The target was a bacterial minor capsid protein, whose residues appear without a prefix: MAKPMRRSLLIHTVEYLEYKGEDDSWGGSDNYAEPVKLERVRIEPKKTFVSNGNGDSVVMQTLLFHDAVHSTPITFKEKSKVIFNGKEMTVSKVSDFYDRSRLHHVEVALV

The starting antibody Fv, with heavy (H:) and light (L:) chains each numbered sequentially, was: VH: QVQLQQSGAELVKPGASVKLSCKASGYTFTVSLMNWVRQRPEQGLEWIGWIDPENGDTQYNEKFKGKATLTTDTSSSTAYMQLSRLTSEDSAVYFCARYEATPGFAYWGQGTLVTVSA VL: DIVMTQSPATLSVTPGDRVSLSCRASQSIRYFFHWYQQKSHESPRLLIKYRKTLESGIPSRFSGSGSGSDFTLSINSVEPEDVGVYYCQNSINQRSTFGAGTKLELK

Co-folded model of the target and the binder:
């Protein structure tokens, strides 16, 4: 059984605005839910190598780590917004990680 | 609970420098930006800049470049602002304020009064 | 260089009045807009974040509305404790600019 992420690593708080789908309002209506506070998450940069036939490049992405036991309960959705230290980022990928049939943690790629 | 405790009032002469402090407690100092805001007598709020205690990065309002210098000491969880070449126009209350997640300022210090008088 | 313009500069009210305070940004700031209250000799207090979301502990008589560049703070029944100065804030791109404030005072 994999252990939950250590609580001492989960030191960040973000605000999360869930994407509600394409809003066809022409008046500038919000297409995001009201902000919710997500406590006990981890924000880290991650190096990603991008290869395209002419060479490699290193791309720094922001990752959000969400522990199923310790972090504020939430289900992440692509295109949602995450705000950390006043910086707005967009959820580009959500990767669920299971221990057998139970969700262990979620890794959220932010751009 | 989060607290931002600022240093005491300063009475200084024109041309001097002063270094104000803002001691943080109740959270991990390096996880959020520390902002500084000026309020001159009978006037509104002016954003000065922020510092990221994690790496020392800063961003300044152009109006305060050359006037204010932001630093931190992570071992004491304290943010500092040095104000240089003071004039009577610099007489004000100076606040520290922090983001949490929200880009608005949920937590404020009590303010430090700086009086520049000949 | 986003300028926040508040109106009116002063608003004299009677307890129980419904009031609205206006703030305009010189360009769109989307939802990076917040309201503060400052009472005499105190630090500012965050009232409303993201245009319309009440901060924890703020009475429900306060509400915010608006979008893009035109924003309103409403108090649906003013109480004497609401006396003070109200500031709007732009926070887009981690840079802040404040309005000049609206002073709310009792008649």
């Amino acid at each position: 059984m994999a252990k939950p992420m250590r609580r001492s690593l989960l030191i960040h708080t973000v605000e999360y605005l869930e994407y509600k789908g394409e809003d066809d309002s022409w008046g500038g209506s919000d297409n995001y839910a009201e902000p919710v506070k997500l406590e006990r998450v981890r924000i880290e940069p991650k190096k990603t190598f991008v290869s395209n036939g002419n060479g490699d490049s290193v791309v720094m992405q922001t990752l959000l780590f969400h522990d199923a036991v310790h972090s504020t309960p939430i289900t992440f959705k692509e295109k949602s917004k995450v705000i950390f230290n006043g910086k707005e980022m967009t959820v580009s990928k959500v990767s669920d990680f299971y221990d057998r049939s139970r969700l262990h943690h979620v890794e959220v790629a932010l751009v | 609970q989060v607290q931002l405790q600022q240093s005491g009032a300063e009475l200084v002469k024109p041309g001097a420098s002063v270094k104000l402090s803002c001691k943080a407690s109740g959270y991990t100092f390096t996880v959020s930006l520390m902002n500084w805001v000026r309020q001159r007598p009978e006037q509104g709020l002016e954003w000065i800049g922020w510092i990221d205690p994690e790496n020392g990065d800063t961003q300044y309002n152009e109006k305060f470049k050359g006037k204010a210098t932001l630093t931190t000491d992570t071992s004491s969880s304290t943010a500092y602002m040095q104000l240089s070449r003071l004039t009577s126009e610099d007489s004000a209350v100076y606040f520290c304020a922090r983001y949490e997640a929200t880009p608005g300022f949920a937590y404020w210090g009590q303010g430090t009064l700086v009086t520049v008088s000949a | 260089d986003i300028v926040m313009t508040q109106s009116p500069a002063t608003l004299s009210v009677t307890p129980g009045d419904r009031v609205s305070l206006s703030c305009r940004a010189s360009q769109s700031i989307r939802y990076f807009f917040h309201w503060y209250q400052q009472k005499s000799h105190e630090s500012p207090r965050l009232l409303i974040k993201y245009r319309k979301t009440l901060e924890s502990g703020i009475p429900s008589r306060f509400s915010g509305s608006g979008s893009g560049s035109d924003f309103t703070l409403s108090i649906n029944s003013v109480e004497p404790e609401d006396v003070g100065v109200y500031y709007c804030q732009n926070s887009i791109n981690q840079r802040s600019t404040f309005g000049a404030g609206t002073k709310l005072e009792l008649k």

All structures and binding outcomes here are predictions from a modelled interface, not measurements.

## Variant 1

H:V31I and H:L33N changed residues touching Ile11, His12 and Asn85. L:R30E removed a salt bridge to Glu88, and L:Y50T replaced a ring contacting Glu15, Pro35 and Ile83. The modelled interface deteriorated sharply, with no reliable pose. Charge repulsion at Glu88 and the missing ring were plausible causes.

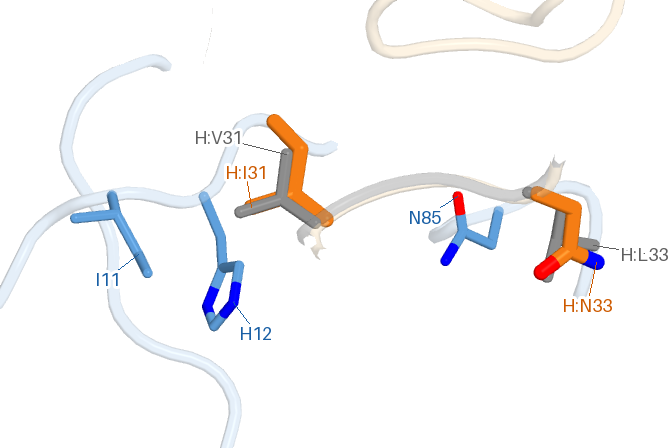
H:V31I and H:L33N overlaid on the baseline pose near Ile11, His12 and Asn85, with old side chains gray, new ones orange and target residues blue. Here and below, any dashes link polar atoms that lie close in one sampled model; only those that persist from model to model count as bonds in the text.

## Variant 2

H:L33T and H:Y99T put threonines in place of two residues lying against Asn85. The predicted effect was neutral, and the baseline stayed. H:Thr33 kept leucine's contacts while H:Thr99 only grazed Asn85, suggesting that neither original side chain was indispensable.

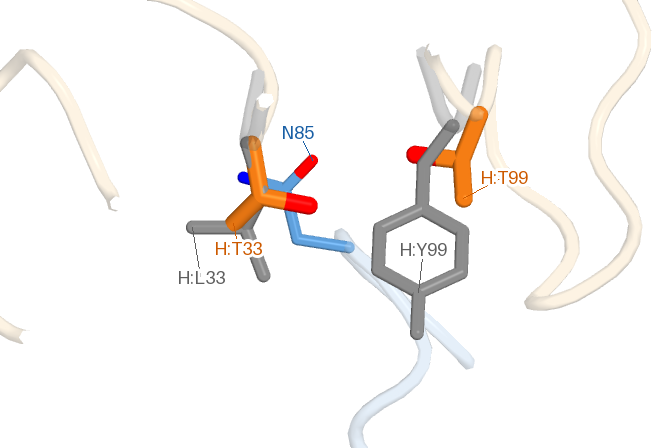
H:L33T and H:Y99T beside Asn85.

## Variant 3

H:L33Y, H:E100H, H:A101F and L:R30Y introduced rings at contacts with Asn85, Lys37, Glu15 and Glu88, respectively. The calculation strongly disfavored the set and left its placement uncertain. Two salt-bridging residues were gone, and the added bulk may have crowded the site.

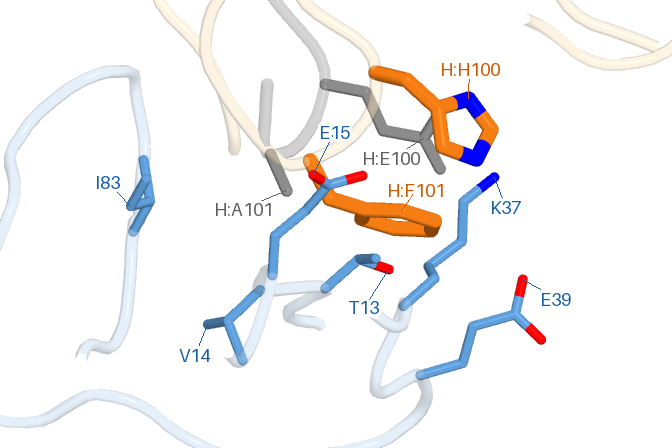
H:A101F and H:E100H overlaid on the baseline pose near Glu15 and Lys37.

## Variant 4

H:P103Y replaced a proline resting on Gly86. This variant was predicted to bind more weakly. The tyrosine lay against Ile83 instead, and H:Thr102 gained packing on Val14 and Glu15. Those gains did not explain the result, though a large side chain may have fitted poorly beside Gly86.

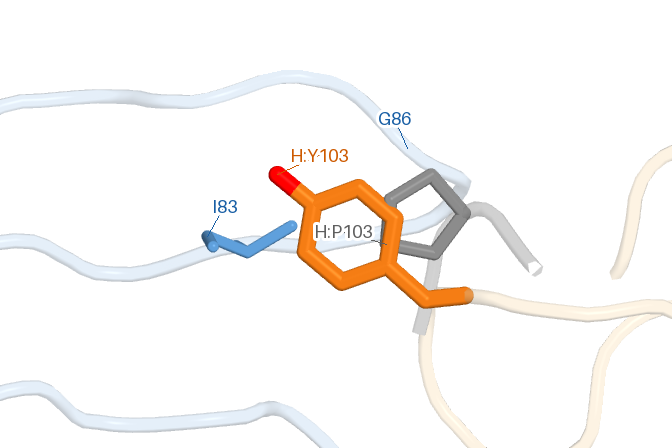
H:P103Y with Ile83 and Gly86.

## Variant 5

H:L33N, alone this time, changed a leucine that packed against Asn85 and hydrogen-bonded to it through the backbone. The modelled interface improved, making this the baseline. Asparagine kept that bond and added a side-chain one, while H:Tyr99 bonded to the backbone of Asn85 and H:Ala101 to that of Gly86. A short amide probably suited this polar loop better than a hydrocarbon.

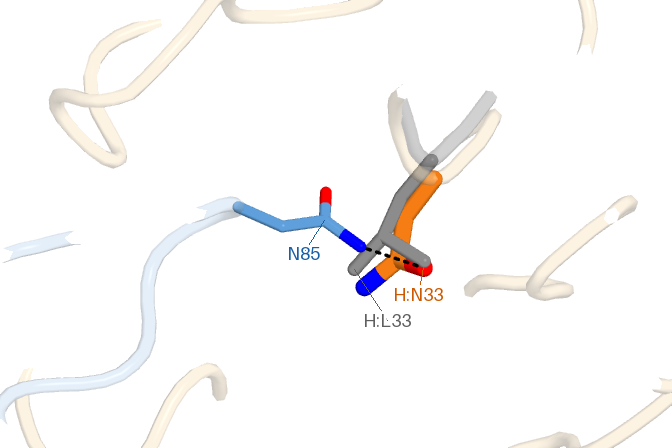
H:L33N next to Asn85.

## Variant 6

H:E100S removed the Lys37 salt bridge, while H:A101I and H:T102I altered contacts with Val14, Glu15 and Gly86. L:Q94D changed a hydrogen-bond partner of the Asn85 backbone. The predicted effect was strongly negative, and no dependable pose emerged. Lost polar partners and branched side chains in a close-fitting loop could both have contributed.

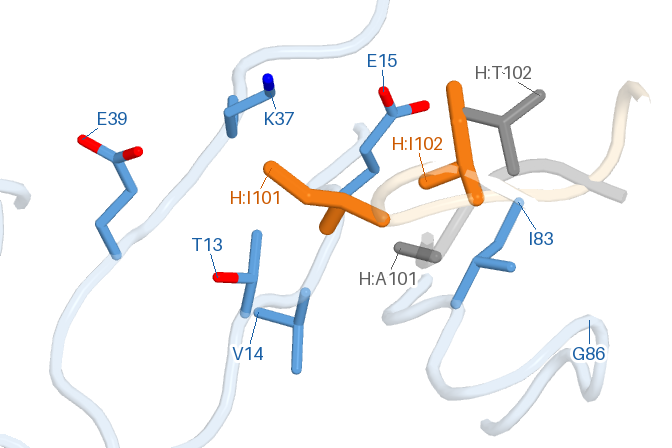
H:A101I and H:T102I overlaid on the baseline pose near Val14, Glu15 and Gly86.

## Variant 7

H:A101G removed a methyl group touching Val14 and Glu15, and H:T102G gave up a hydrogen bond to Glu15. The calculation favored the pair, and both were carried forward. H:Gly101 made backbone bonds with both Asn85 and Gly86, although H:Tyr99 lost its bond to Asn85. The glycines may have let CDR-H3 settle closer to the target's main chain.

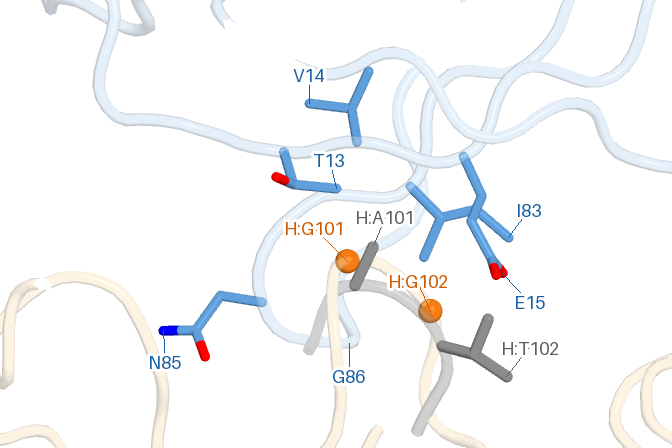
H:A101G and H:T102G with Glu15, Asn85 and Gly86.

## Variant 8

H:S32G changed a marginal Asn85 contact, and H:G101L enlarged the glycine bonded to Asn85 and Gly86. L:Y31K and L:F32W replaced rings contacting Glu88, the former also touching Leu17. This set was expected to reduce affinity greatly, and its pose was unresolved. Leucine may have obstructed the backbone pairing, though no substitution was isolated.

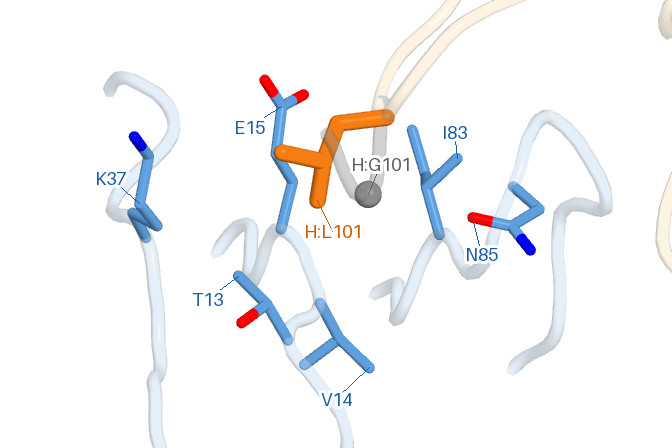
H:G101L near Val14, Glu15 and Asn85.

## Variant 9

H:G102H enlarged a glycine that brushed Glu15, Ile83 and Gly86, and L:F32Y added a hydroxyl to a ring lying on Glu88. The modelled interface deteriorated badly. L:Tyr32 gained a hydrogen bond to Glu88, but the bonds from H:Gly101 to Asn85 and L:Tyr50 to Glu15 disappeared. The histidine, now against Glu15, may have displaced its neighbors.

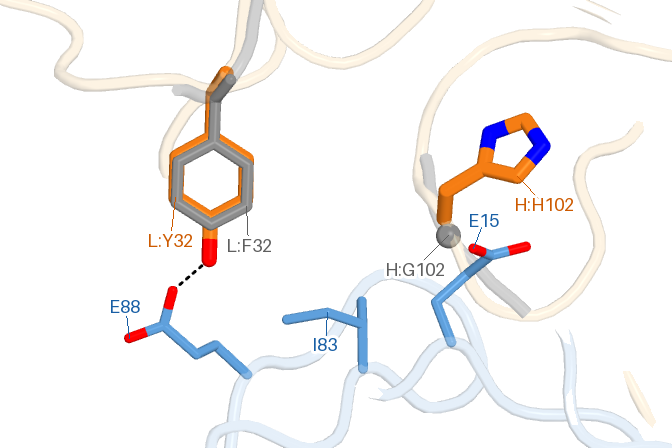
L:F32Y and H:G102H with Glu15, Ile83 and Glu88.

## Variant 10

H:Y99P replaced a tyrosine packed against Asn85 and Gly86. It was heavily disfavored by the calculation. Proline touched the same residues, but H:Asn33 lost its side-chain bond to Asn85 and H:Gly101 its bond to Gly86. Since threonine had been tolerated here in variant 2, proline's constrained backbone was a likelier cause than the missing aromatic ring.

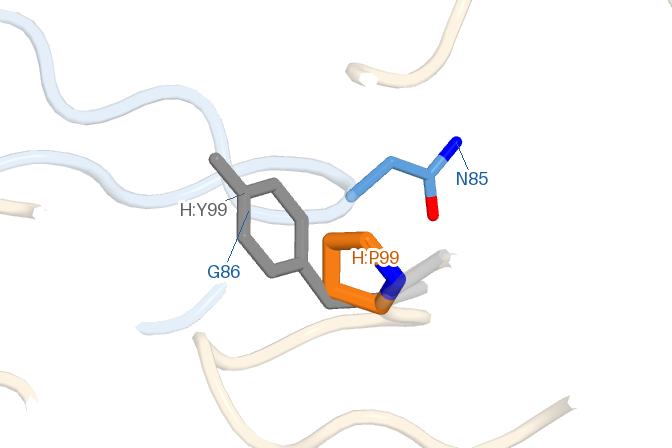
H:Y99P near Asn85 and Gly86, with the baseline overlaid on the variant's pose.

## Variant 11

H:E100F removed the acid paired with Lys37. L:Y31N, L:R51K and L:T53I altered contacts with Leu17 and Glu88, with Asp30, and with Pro35, respectively. Much weaker binding was predicted, without a trustworthy pose. Leaving Lys37 unpaired was one possible reason among several.

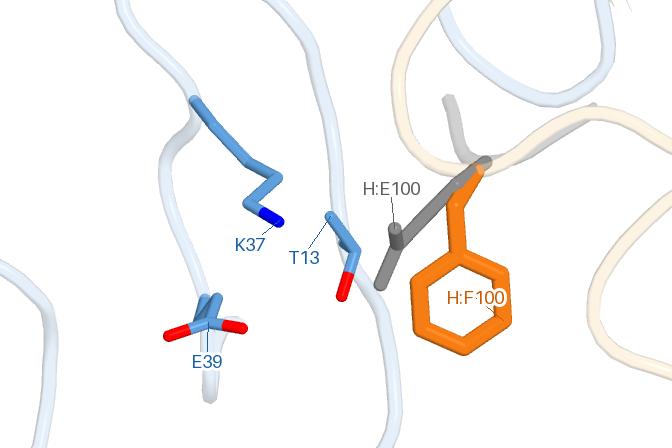
H:E100F overlaid on the baseline pose near Thr13, Lys37 and Glu39.

## Variant 12

L:F32V shrank the ring on Glu88, and L:Y50R replaced the tyrosine that bonded to Glu15 and lay against Pro35 and Ile83. The predicted effect was severely negative, with the complex poorly defined. Arginine could in principle pair with Glu15, but charge apparently could not make up for losing two aromatic surfaces.

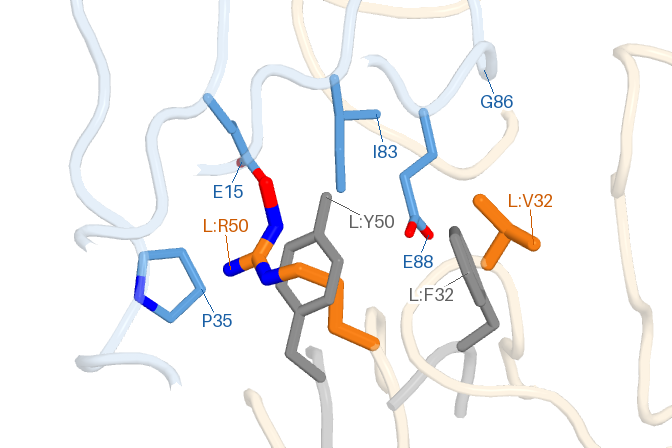
L:Y50R and L:F32V with Glu15, Pro35, Ile83 and Glu88.

## Variant 13

H:G102S added a small side chain near Glu15, and H:P103L replaced the proline on Gly86. The pair was expected to reduce affinity. Serine touched Glu15 and leucine still met Gly86, but H:Gly101 lost both backbone bonds and L:Tyr50 its bond to Glu15. Extra volume again seemed to disturb this loop.

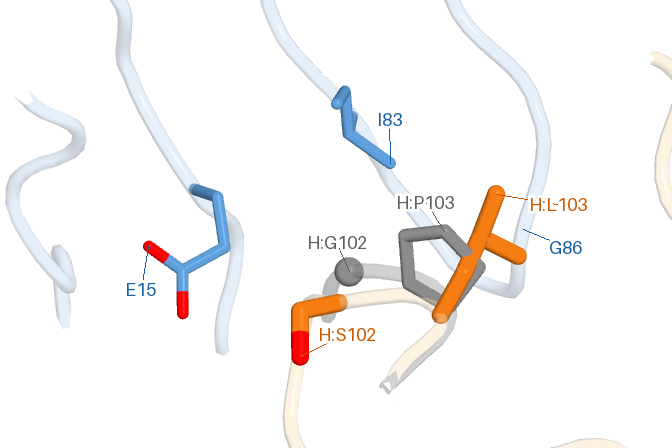
H:G102S and H:P103L with Glu15, Ile83 and Gly86.

## Variant 14

H:G101A restored a methyl to the residue bonded to Asn85 and Gly86, and L:F32Y again changed the ring on Glu88. Predicted binding was essentially unchanged, so neither was kept. Alanine preserved both backbone bonds and touched Thr13, Val14 and Glu15, while tyrosine bonded to Glu88. Their tolerance pointed to H:His102 as the likelier problem in variant 9.

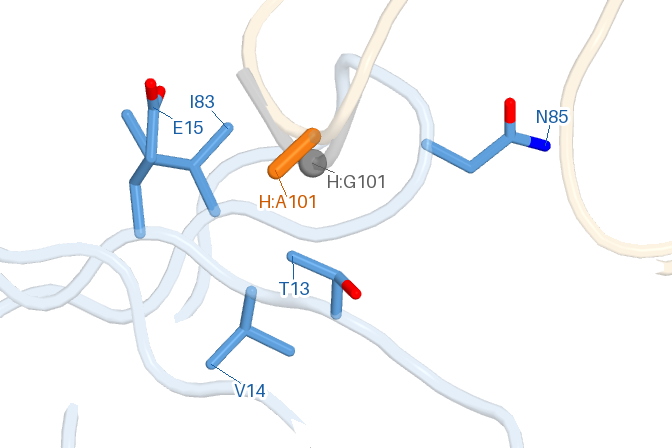
H:G101A among Thr13, Val14, Glu15 and Asn85.

## Variant 15

H:V31G removed packing on Ile11 and His12, and H:E100D shortened the acid that paired with Lys37 but sat near Glu39. H:P103S changed the Gly86 contact, while L:S96T involved no persistent contact. The variant was predicted to bind more tightly and became the baseline.

Aspartate kept the salt bridge without the close approach to Glu39, and H:Thr28 picked up Ile11. The backbone pairing shifted: H:Gly101 now bonded to Glu15, and H:Gly102 to Gly86. Less repulsion and a more flexible loop may have helped, but the four substitutions shared the credit.

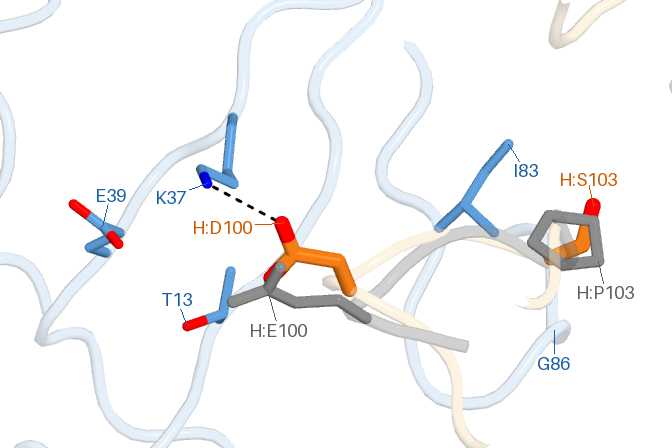
H:E100D and H:P103S with Lys37, Glu39 and Gly86.

## Variant 16

H:T30L changed a faint Ile11 contact, and H:N33Q lengthened the amide bonded to Asn85. H:G101R and H:G102Q replaced the glycines paired with Glu15 and Gly86. The calculation was strongly against this set and could not place it with confidence. Long side chains probably left little room for close backbone contact.

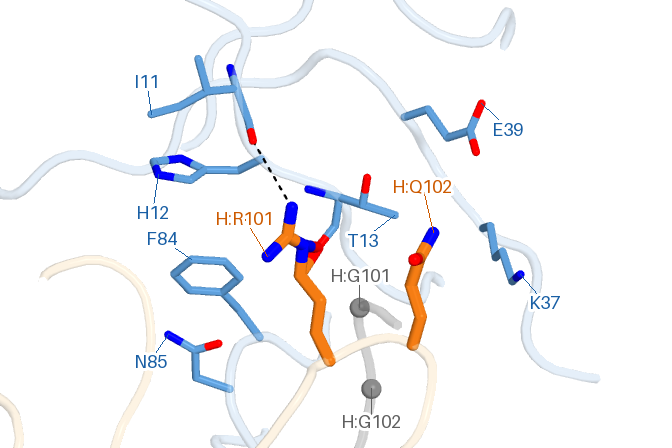
H:G101R and H:G102Q near Thr13, Lys37 and Asn85.

## Variant 17

H:G31L enlarged a glycine near Ile11 and His12, and H:Y99N changed the ring on Asn85 and Gly86. H:D100Y removed the Lys37 salt bridge, and L:T53F replaced a residue contacting Glu34 and Pro35. The modelled interface deteriorated markedly.

Leucine and phenylalanine added packing, and H:Tyr100 hydrogen-bonded to Lys37 and Glu39. However, H:Asn33 lost its side-chain bond to Asn85, and L:Lys49 lay close to the like-charged Lys37. The new contacts apparently did not offset these changes.

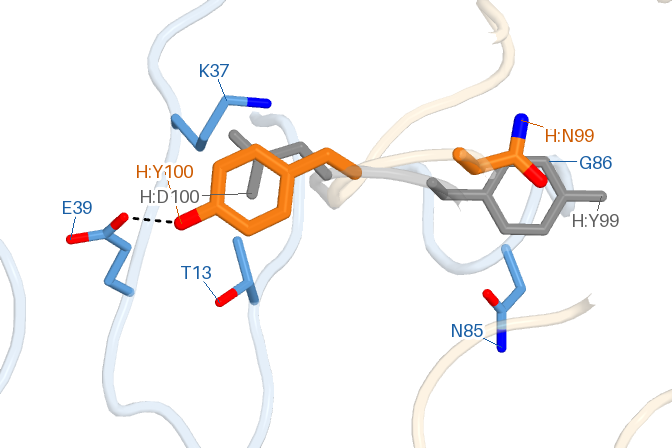
H:D100Y and H:Y99N with Lys37, Glu39, Asn85 and Gly86.

## Variant 18

H:D100Q exchanged the acid paired with Lys37 for a longer, neutral amide. It was predicted to bind far more weakly, with no well-defined pose. As a lone substitution, it gave the clearest indication that this position needed a negative charge.

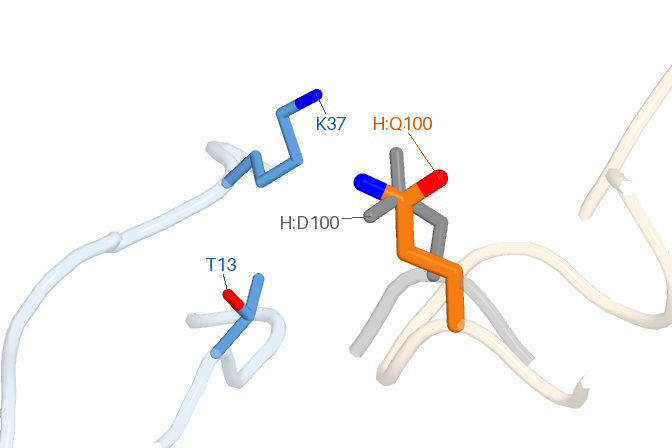
H:D100Q overlaid on the baseline pose near Thr13 and Lys37.

## Design and target preferences

Variant 15 was the best overall, with a confidently modelled interface and much tighter predicted binding than the start. It carried H:V31G, H:L33N, H:E100D, H:A101G, H:T102G, H:P103S and L:S96T.

Its sequence was: VH: QVQLQQSGAELVKPGASVKLSCKASGYTFTGSNMNWVRQRPEQGLEWIGWIDPENGDTQYNEKFKGKATLTTDTSSSTAYMQLSRLTSEDSAVYFCARYDGGSGFAYWGQGTLVTVSA VL: DIVMTQSPATLSVTPGDRVSLSCRASQSIRYFFHWYQQKSHESPRLLIKYRKTLESGIPSRFSGSGSGSDFTLSINSVEPEDVGVYYCQNSINQRTTFGAGTKLELK

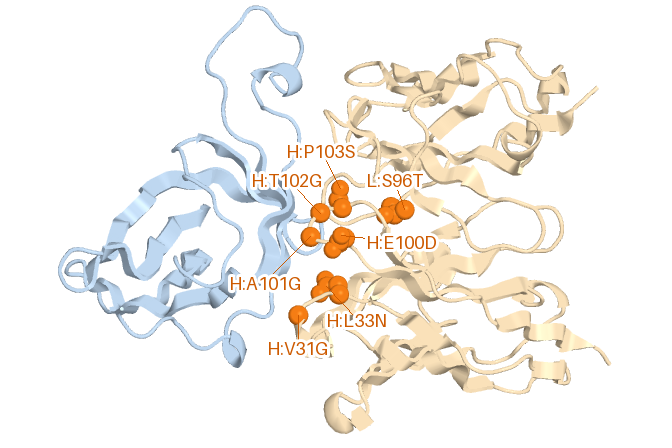
The final complex, with the target pale blue, the binder pale orange and side chains differing from the start as orange spheres.

The predictions favored a short amide at H:33 to hydrogen-bond with Asn85, and an acid at H:100 to pair with Lys37. They also favored small residues along CDR-H3, whose backbone met Glu15 and Gly86: glycine or alanine at H:101, glycine at H:102, and serine or proline at H:103.

On the light chain, the favored designs kept aromatics at L:31, L:32 and L:50 against Leu17, Glu88, Glu15, Pro35 and Ile83. In the best design, L:Arg30 paired with Glu88, L:Lys49 with Glu15, and L:Arg51 and L:Lys52 with Asp30, while L:Gln94 bonded to the Asn85 backbone. None of these light-chain residues was tested alone, so their individual importance was less certain.

The calculations argued against an uncharged residue at H:100, proline at H:99, bulky side chains at H:101 to H:103, and new contacts that cost the hydrogen bonds around Asn85 and Gly86.